The starting design is a 72-residue helical minibinder directed at an Imm-5-like domain-containing protein from Actinomycetes.

Target sequence: MTDVADIRPLGSASDPRRRTASADPAGDVSNVVPLFADGALPDPEDLRLSEDDRRELVGWTIACAERLLPLFQAERPDDDRPREALAAAEAFLRGELDIDAVREKAFACHEAAREAQDPSAVAAARVCGQAVAVAHLAGHSRQVPRHTARAFPGDRSRRDEELAWQRMNIPARFDAYVYEGD

Starting design: MLSKVELYFKADKVDRKIEKSPSLSKSTKKEGDKLFDEFIYKFLNFTIHPDNEDLRFELHSLLSQMKKALNQ

The two are predicted to dock like this:
């Protein structure tokens, strides 16, 4: 396993293995497809990533969460907290909300999960909370497939289809960041 | 005292080690899952209320409990 080489680095190319959690991430993955020669893969040890990276990753995580939201709503049709969190994340992506408002909505999803009884509803609410929390820490994205796997107890076909959809729809440069090790 | 990002980083690493352990029981792995879920809940609350030292103490306590679970 080696670091993915930057083809045209700016400033810090002399020692790519010592890259920090700054805006210049790097990484390596087992089935890597290099991003257009000049791209750098997110550093798997950087739980923050740049704001631009977090915004792109949030786009994917809320798309994942939106597909699961009906599982929560089936048990808790009058509890809008997960739906409102996804809406807040979309508003954040449009520049209409700041990150502090998004944090509060992510927290509310985990409160909603604690009040649900059906394992599918609990998992869906946790995916919503984790998806939205990526706005301030990219590492939360790793919890999206983990909780999705818990959303379909007794229905492995639906579980596998949903996990496959998520992985097929992640922007390629984030695949190793989210799915590292598995 | 660890920063909030450092606390999350350490808890995430411990959670991954528990999950991937070949020697830990299903019961211990379920305990690890519950501890990390509670950690994330408290962590998000702490990011909203960073002046709340009780939350900071609870996060350190949860991390310690996760490390104990890993060492079972």
């Amino acid at each position: 396993m080696t670091d993915v080489a930057d083809i045209r680095p700016l400033g810090s190319a002399s020692d790519p293995r010592r890259r920090t959690a700054s805006a210049d991430p790097a990484g390596d993955v087992s089935n890597v497809v290099p991003l257009f020669a000049d791209g750098a893969l997110p550093d798997p040890e950087d739980l923050r990533l740049s704001e631009d990276d977090r915004r792109e990753l949030v786009g994917w995580t809320i798309a994942c969460a939106e597909r699961l939201l009906p599982l929560f709503q089936a048990e808790r049709p009058d509890d809008d907290r997960p739906r409102e969190a996804l809406a807040a994340a979309e508003a954040f992506l449009r520049g209409e909300l700041d990150i502090d408002a998004v944090r509060e909505k992510a927290f509310a999803c985990h409160e909603a999960a604690r009040e649900a009884q059906d394992p599918s509803a609990v998992a869906a609410a946790r995916v919503c909370g984790q998806a939205v929390a990526v706005a301030h820490l990219a590492g939360h994205s790793r919890q999206v497939p983990r909780h999705t796997a818990r959303a379909f107890p007794g229905d492995r076909s639906r579980r596998d289809e949903e996990l496959a959809w998520q992985r097929m729809n992640i922007p390629a440069r984030f695949d190793a960041y989210v799915y590292e090790g598995d | 005292m660890l920063s909030k990002v450092e606390l999350y980083f350490k808890a995430d690493k411990v959670d991954r080690k528990i999950e991937k352990s070949p020697s830990l029981s299903k019961s211990t792995k379920k305990e690890g899952d519950k501890l990390f879920d509670e950690f994330i809940y408290k962590f998000l609350n702490f990011t909203i209320h960073p002046d709340n030292e009780d939350l900071r103490f609870e996060l350190h306590s949860l991390l310690s409990q996760m490390k104990k679970a890993l060492n079972q």

Binder helix 1 places Y8 and F9 against target L47, with Y8 also reaching H140, while its D12, D15 and E19 pair with target R142 or R146. Helix 2 lays Y41, L44 and I48 around target F107, and its D33, D37 and E38 form salt bridges with target R150, R126 and R114. All structures and binding outcomes here are predicted, not measured. Edited residues always belong to the binder, and the partners named for them belong to the target.

Round 1 combines I40→M, L44→F, T47→V and I48→L. I40 rests on Q130, L44 on F107 and H110, and I48 on R103, E104 and F107, while T47 grazes R103. Relative to the running best, the set leaves the predicted association essentially unchanged and is not kept. F44 reaches further, adding A106, Q130, A133 and H140, and V47 settles on R103, but M40 only brushes the target. Broader contact alone appears insufficient.

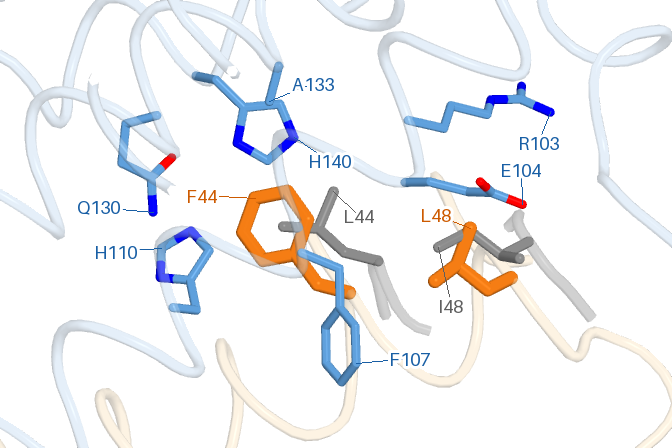
L44→F and I48→L near target R103, F107, H110 and H140, with old side chains gray, new ones orange and target residues blue. In every panel, a dashed line is a polar contact in that particular model; the text follows the consensus of the predictions, so the two can differ.

Round 2 makes E19→D, D33→E, D37→Y and E38→R, whose original residues pair with R146, R150, R126 and R114, respectively. The variant is predicted to be a severely compromised binder and is discarded. No reliable pose emerges. Removing one acid and reversing another probably suits this arginine-rich surface poorly.

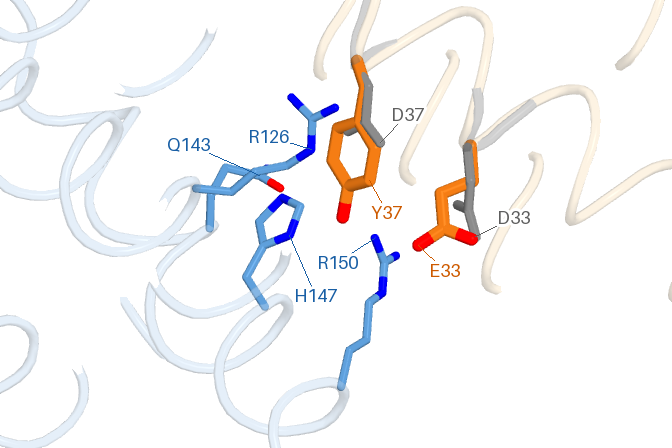
D37→Y and D33→E, laid onto the earlier pose, with target R126, Q143, H147 and R150.

Round 3 tests I40→M alone, at the position resting on Q130. Computed binding is much tighter, and the variant becomes the running best. M40 retains Q130, while binder Y8 gains hydrogen bonds to Q143 and the backbone of G139 and H140. The flexible, unbranched methionine may let the helices seat better. The other edits of round 1 evidently cancel this benefit together.

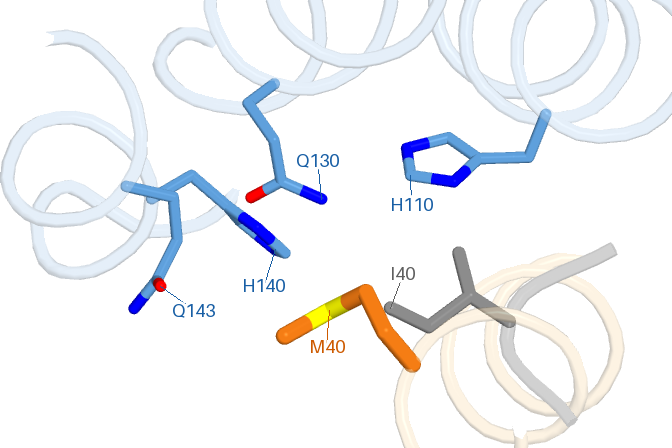
I40→M with target H110, Q130, H140 and Q143.

Round 4 introduces Y8→N, D15→Q, L44→T and N45→F. Y8 lies against L137, G139 and H140 and makes the hydrogen bonds just described, D15 pairs with R146, and L44 and N45 both touch F107. The set greatly weakens the modelled association and is dropped. The pose shifts, N8 retains only L137, and Q15 touches R146 without a salt bridge. These losses plausibly outweigh a new hydrogen bond from T44 to H110.

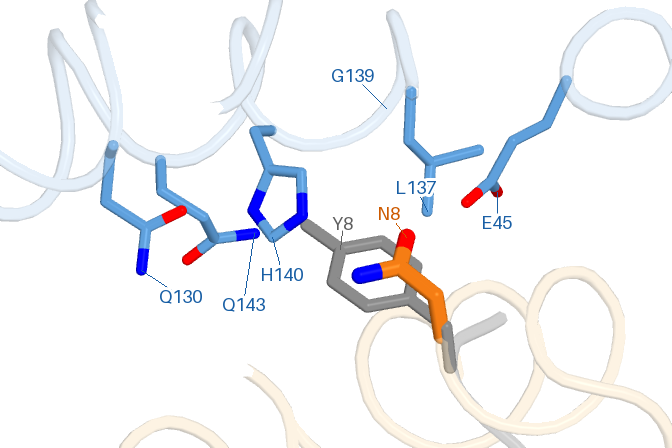
Y8→N with target L137, G139, H140 and Q143.

Round 5 brings V5→A, E6→Q, Y41→F and I48→L. V5 skims D43, D46 and L137, and E6 has no stable partner. Y41 covers F107, H110, E111 and R114, and I48 covers R103, E104 and F107. The variant behaves as an improved binder in the prediction, and all four edits carry forward. A5 now contacts R48, Q6 brushes E45 and D46, and F41 and L48 keep their partners. Removing a negative charge near the acidic target loop may help, although no edit is isolated.

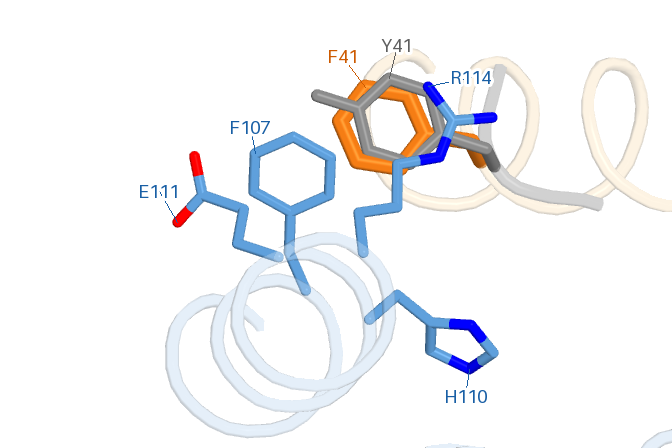
Y41→F with target F107, H110, E111 and R114.

Round 6 makes Y8→A, F9→Y, K13→E and F43→H. Y8 still occupies its site at G139 and H140, F9 touches L47, G139 and R142, F43 touches L137 and H140, and K13 has no steady partner. Computed binding is much weaker, so the set is rejected. In a shifted pose, A8 and H43 scarcely reach the target, and Y9 lies against L35, L41, P42 and L47. Lost aromatic packing around target L137 is a likely cause.

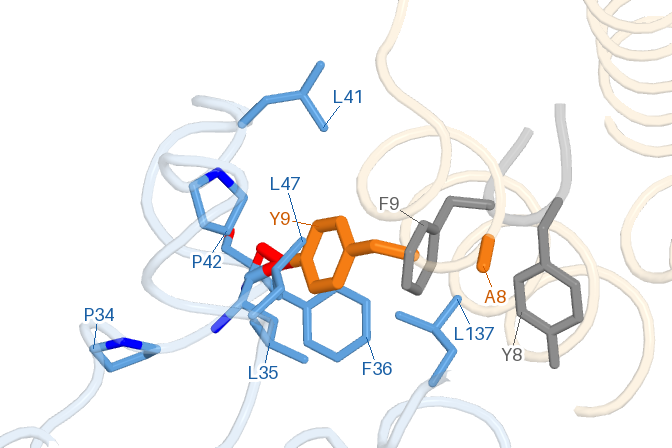
F9→Y and Y8→A with target L35, L41, P42, L47 and L137.

Round 7 applies K4→Y and E19→R, neither position holding a steady contact in the running best. The pair strengthens the predicted association, and both are retained. The pose adjusts, with Y4 against L137 and R19 against R146 despite their like charges. Binder D33 gains a salt bridge to R146 as D12 loses one. The added hydrophobic contact may account for the gain, but the two effects cannot be separated.

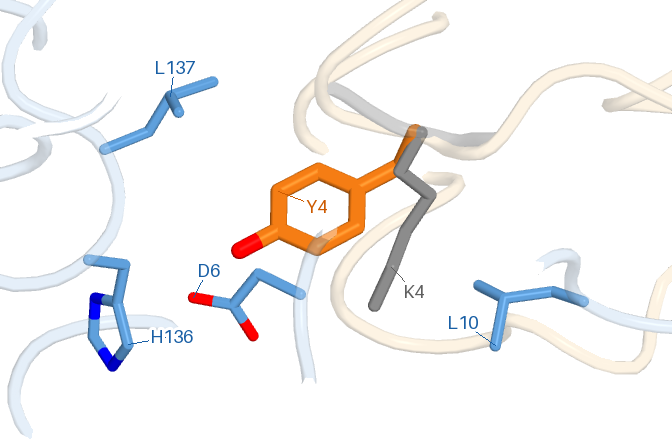
K4→Y, with the old binder laid onto the new pose, near target H136 and L137.

Round 8 combines S3→T, A5→V, F41→Y and F57→D. A5 touches R48 and F41 covers the F107 patch, while S3 and F57 lack stable partners. The variant is modelled as roughly equivalent to the running best and is not adopted. The pose moves and V5 spreads onto P44, L47 and L137, but binder K10 loses a salt bridge to E45, perhaps offsetting this. Y41 keeps the partners of F41.

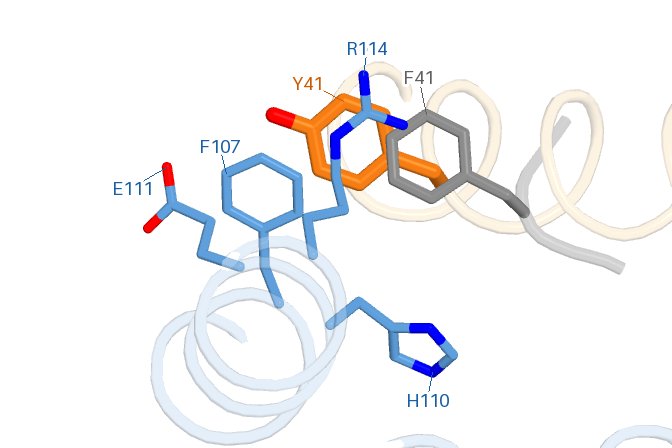
F41→Y with target F107, H110, E111 and R114.

Round 9 makes K13→R and L44→M. K13 now pairs with E45, and L44 rests on F107 and H110. Computed binding is essentially unaltered, and the running best stands. R13 switches to E180, while M44 adds A106 and H140. Exchanging one salt bridge for another and extending a hydrophobic side chain seem to bring no net benefit.

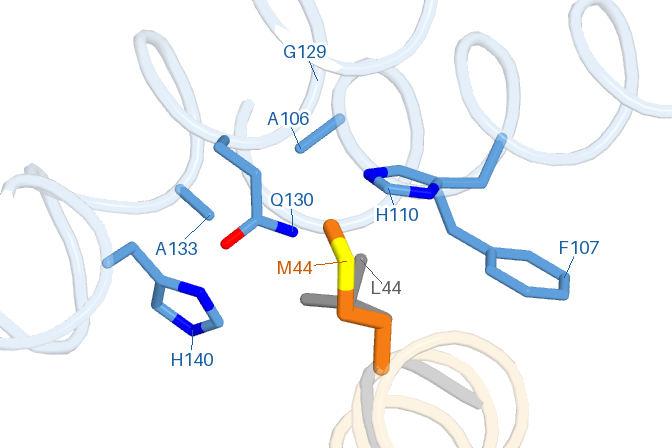
L44→M with target A106, F107, H110 and H140.

Round 10 introduces M1→G, D33→E, F41→Y and L44→F. M1 has no steady partner, D33 bridges R146 and R150, and F41 and L44 share F107 and H110. The set sharply weakens the predicted association and is discarded. The binder shifts, E33 holds neither arginine, Y41 retains only F107, and F44 leaves H110 while reaching A106, A133 and H140. Since Y41 is tolerated elsewhere, the lost salt bridges or the bulk of F44 are likelier causes.

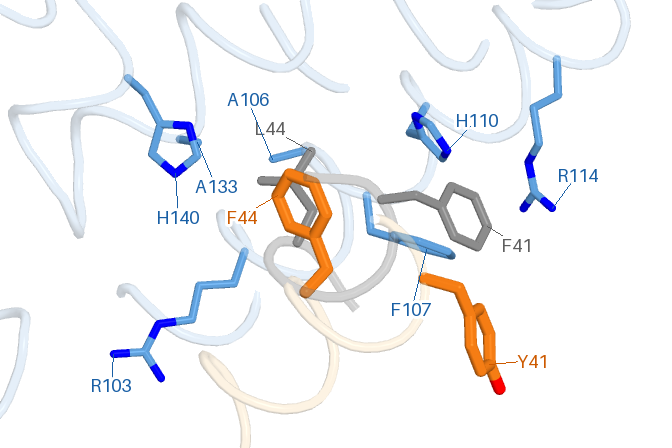
L44→F and F41→Y with target A106, F107, H110, R114 and H140.

Round 11 tests Q6→N, where glutamine only grazes D46. The variant is predicted to be a compromised binder and is not kept. N6 has no stable partner, and the shifted pose separates binder A5 from R48, Y8 from L137 and K10 from E45. So light an original contact does not readily explain this. Asparagine's lower helix propensity may contribute.

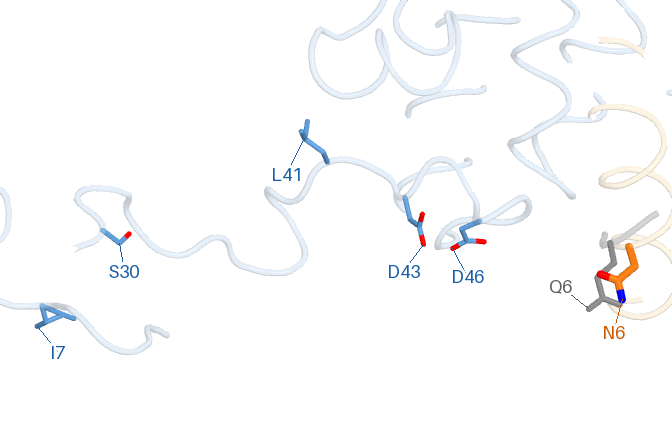
Q6→N near target L41, D43 and D46.

Round 12 makes F9→M, R16→H, E38→I and F43→Q. F9 lies against E45, D46, L47 and G139, R16 sits near the like-charged R142, E38 pairs with R114, and F43 covers L137 and H140. Computed binding is far weaker, and the set is dropped. The complex cannot be modelled with confidence. Losing two aromatic rings and an acid together probably removes too much support.

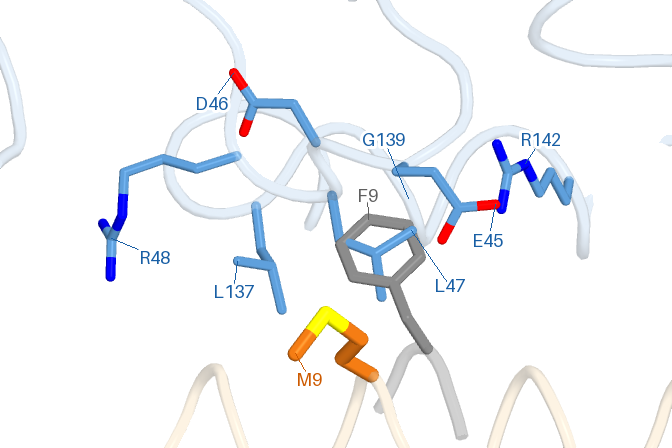
F9→M with target E45, D46, L47 and G139.

Round 13 combines K10→R, F41→Y, E53→D and F57→Y. K10 pairs with E45 and F41 covers the F107 patch, while the two helix 3 residues make no steady contact. The edits do not appreciably alter the predicted association and are left behind. R10 bridges both D43 and E45, and Y41 again preserves the packing, suggesting that these conservative exchanges are tolerated.

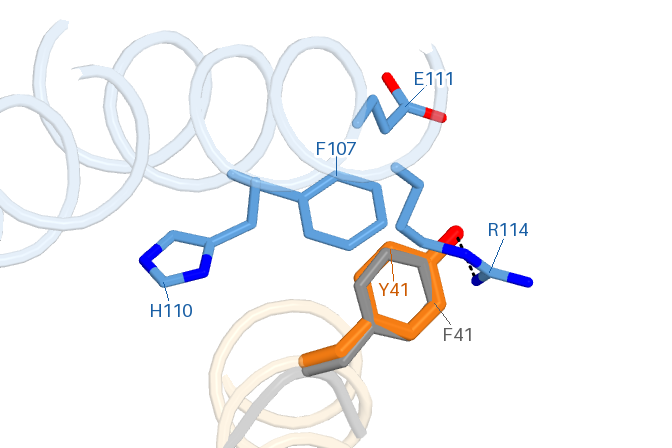
F41→Y with target F107, H110, E111 and R114.

Round 14 tests V14→I, at a position without stable target contact. The variant is predicted to bind about as well as the running best, which stays in place. I14 likewise finds no partner, consistent with a minor role, although the pose moves and binder K10 releases E45.

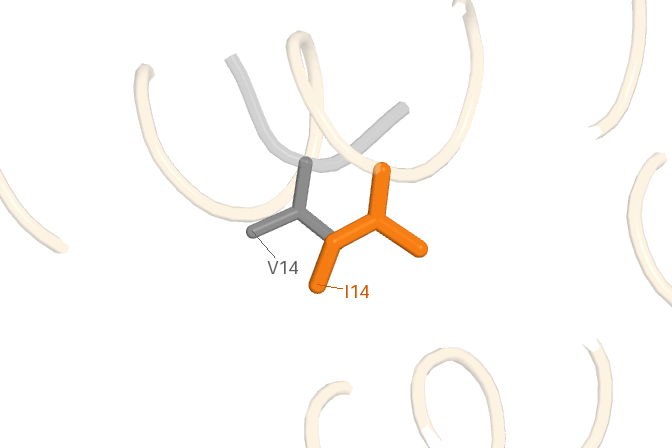
V14→I, with no target residue close enough to be drawn.

Round 15 makes L2→P, F9→Q, K10→Q and R56→Q. F9 covers E45 through L47 and G139, and K10 pairs with E45, while L2 and R56 lack steady partners. Computed binding is weaker, and the set is rejected. Q9 keeps L47 and hydrogen-bonds to the E45 backbone, but Q10 disengages, and the shifted pose costs binder Y4 and A5 their contacts. One hydrogen bond apparently cannot replace the ring and the charge.

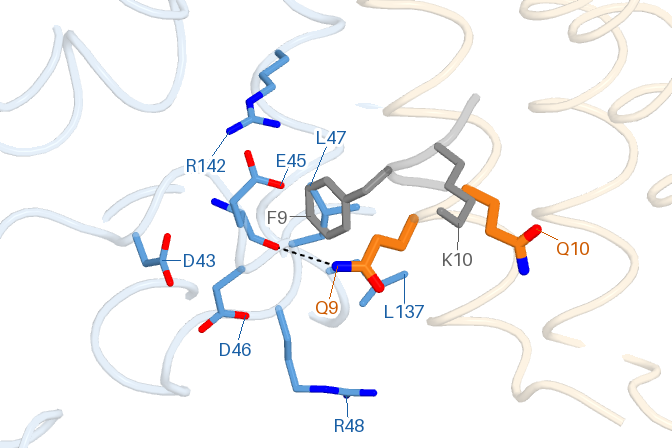
F9→Q and K10→Q with target E45, D46, L47 and R48.

Round 16 tests E38→K, at the acid paired with R114. The edit greatly weakens the predicted association and is discarded. No dependable pose remains, probably because attraction to R114 becomes repulsion. This agrees with rounds 2 and 12, which also remove the acid.

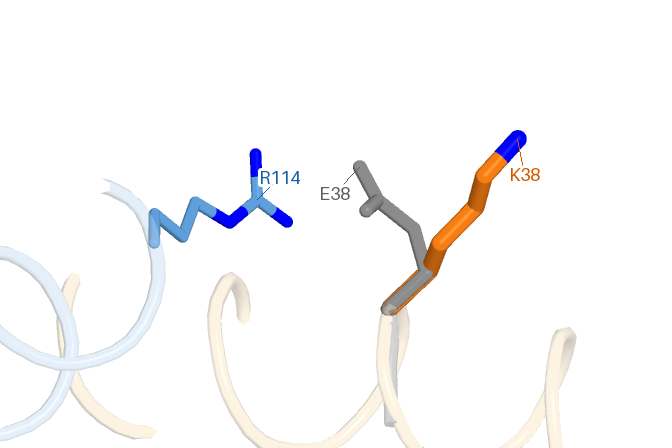
E38→K, laid onto the earlier pose, with target R114.

The best design overall comes from round 7 and carries K4→Y, V5→A, E6→Q, E19→R, I40→M, Y41→F and I48→L. It has a confidently modelled interface and is predicted to bind far better than the start.

Final design: MLSYAQLYFKADKVDRKIRKSPSLSKSTKKEGDKLFDEFMFKFLNFTLHPDNEDLRFELHSLLSQMKKALNQ

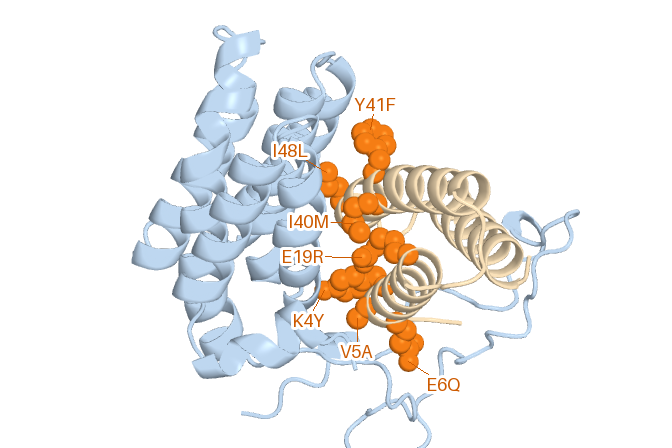
The whole final complex, with the target pale blue, the binder pale orange and side chains that differ from the start as orange spheres.

Against this target, the predictions favor two packed patches flanked by complementary charges. On one patch, binder Y4, Y8, F9 and F43 present aromatic rings to target L47, L137, G139 and H140, with Y8 also supplying hydrogen bonds. On the other, target F107 and its neighbors accept phenylalanine or tyrosine at binder position 41, leucine or methionine at 44, and leucine at 48. Between them, methionine at 40, against target Q130, gives the clearest single gain.

The predictions also favor acids at binder positions 12, 15, 33, 37 and 38 facing the target's arginines, a basic residue at 10 near target E45, and glutamine over asparagine at 6. Charge reversal at 38 is the clearest edit to avoid. Small or polar replacements at 8, 9 and 43, and glutamate at 33, also accompany weaker predicted binding, although they are tested only alongside other edits.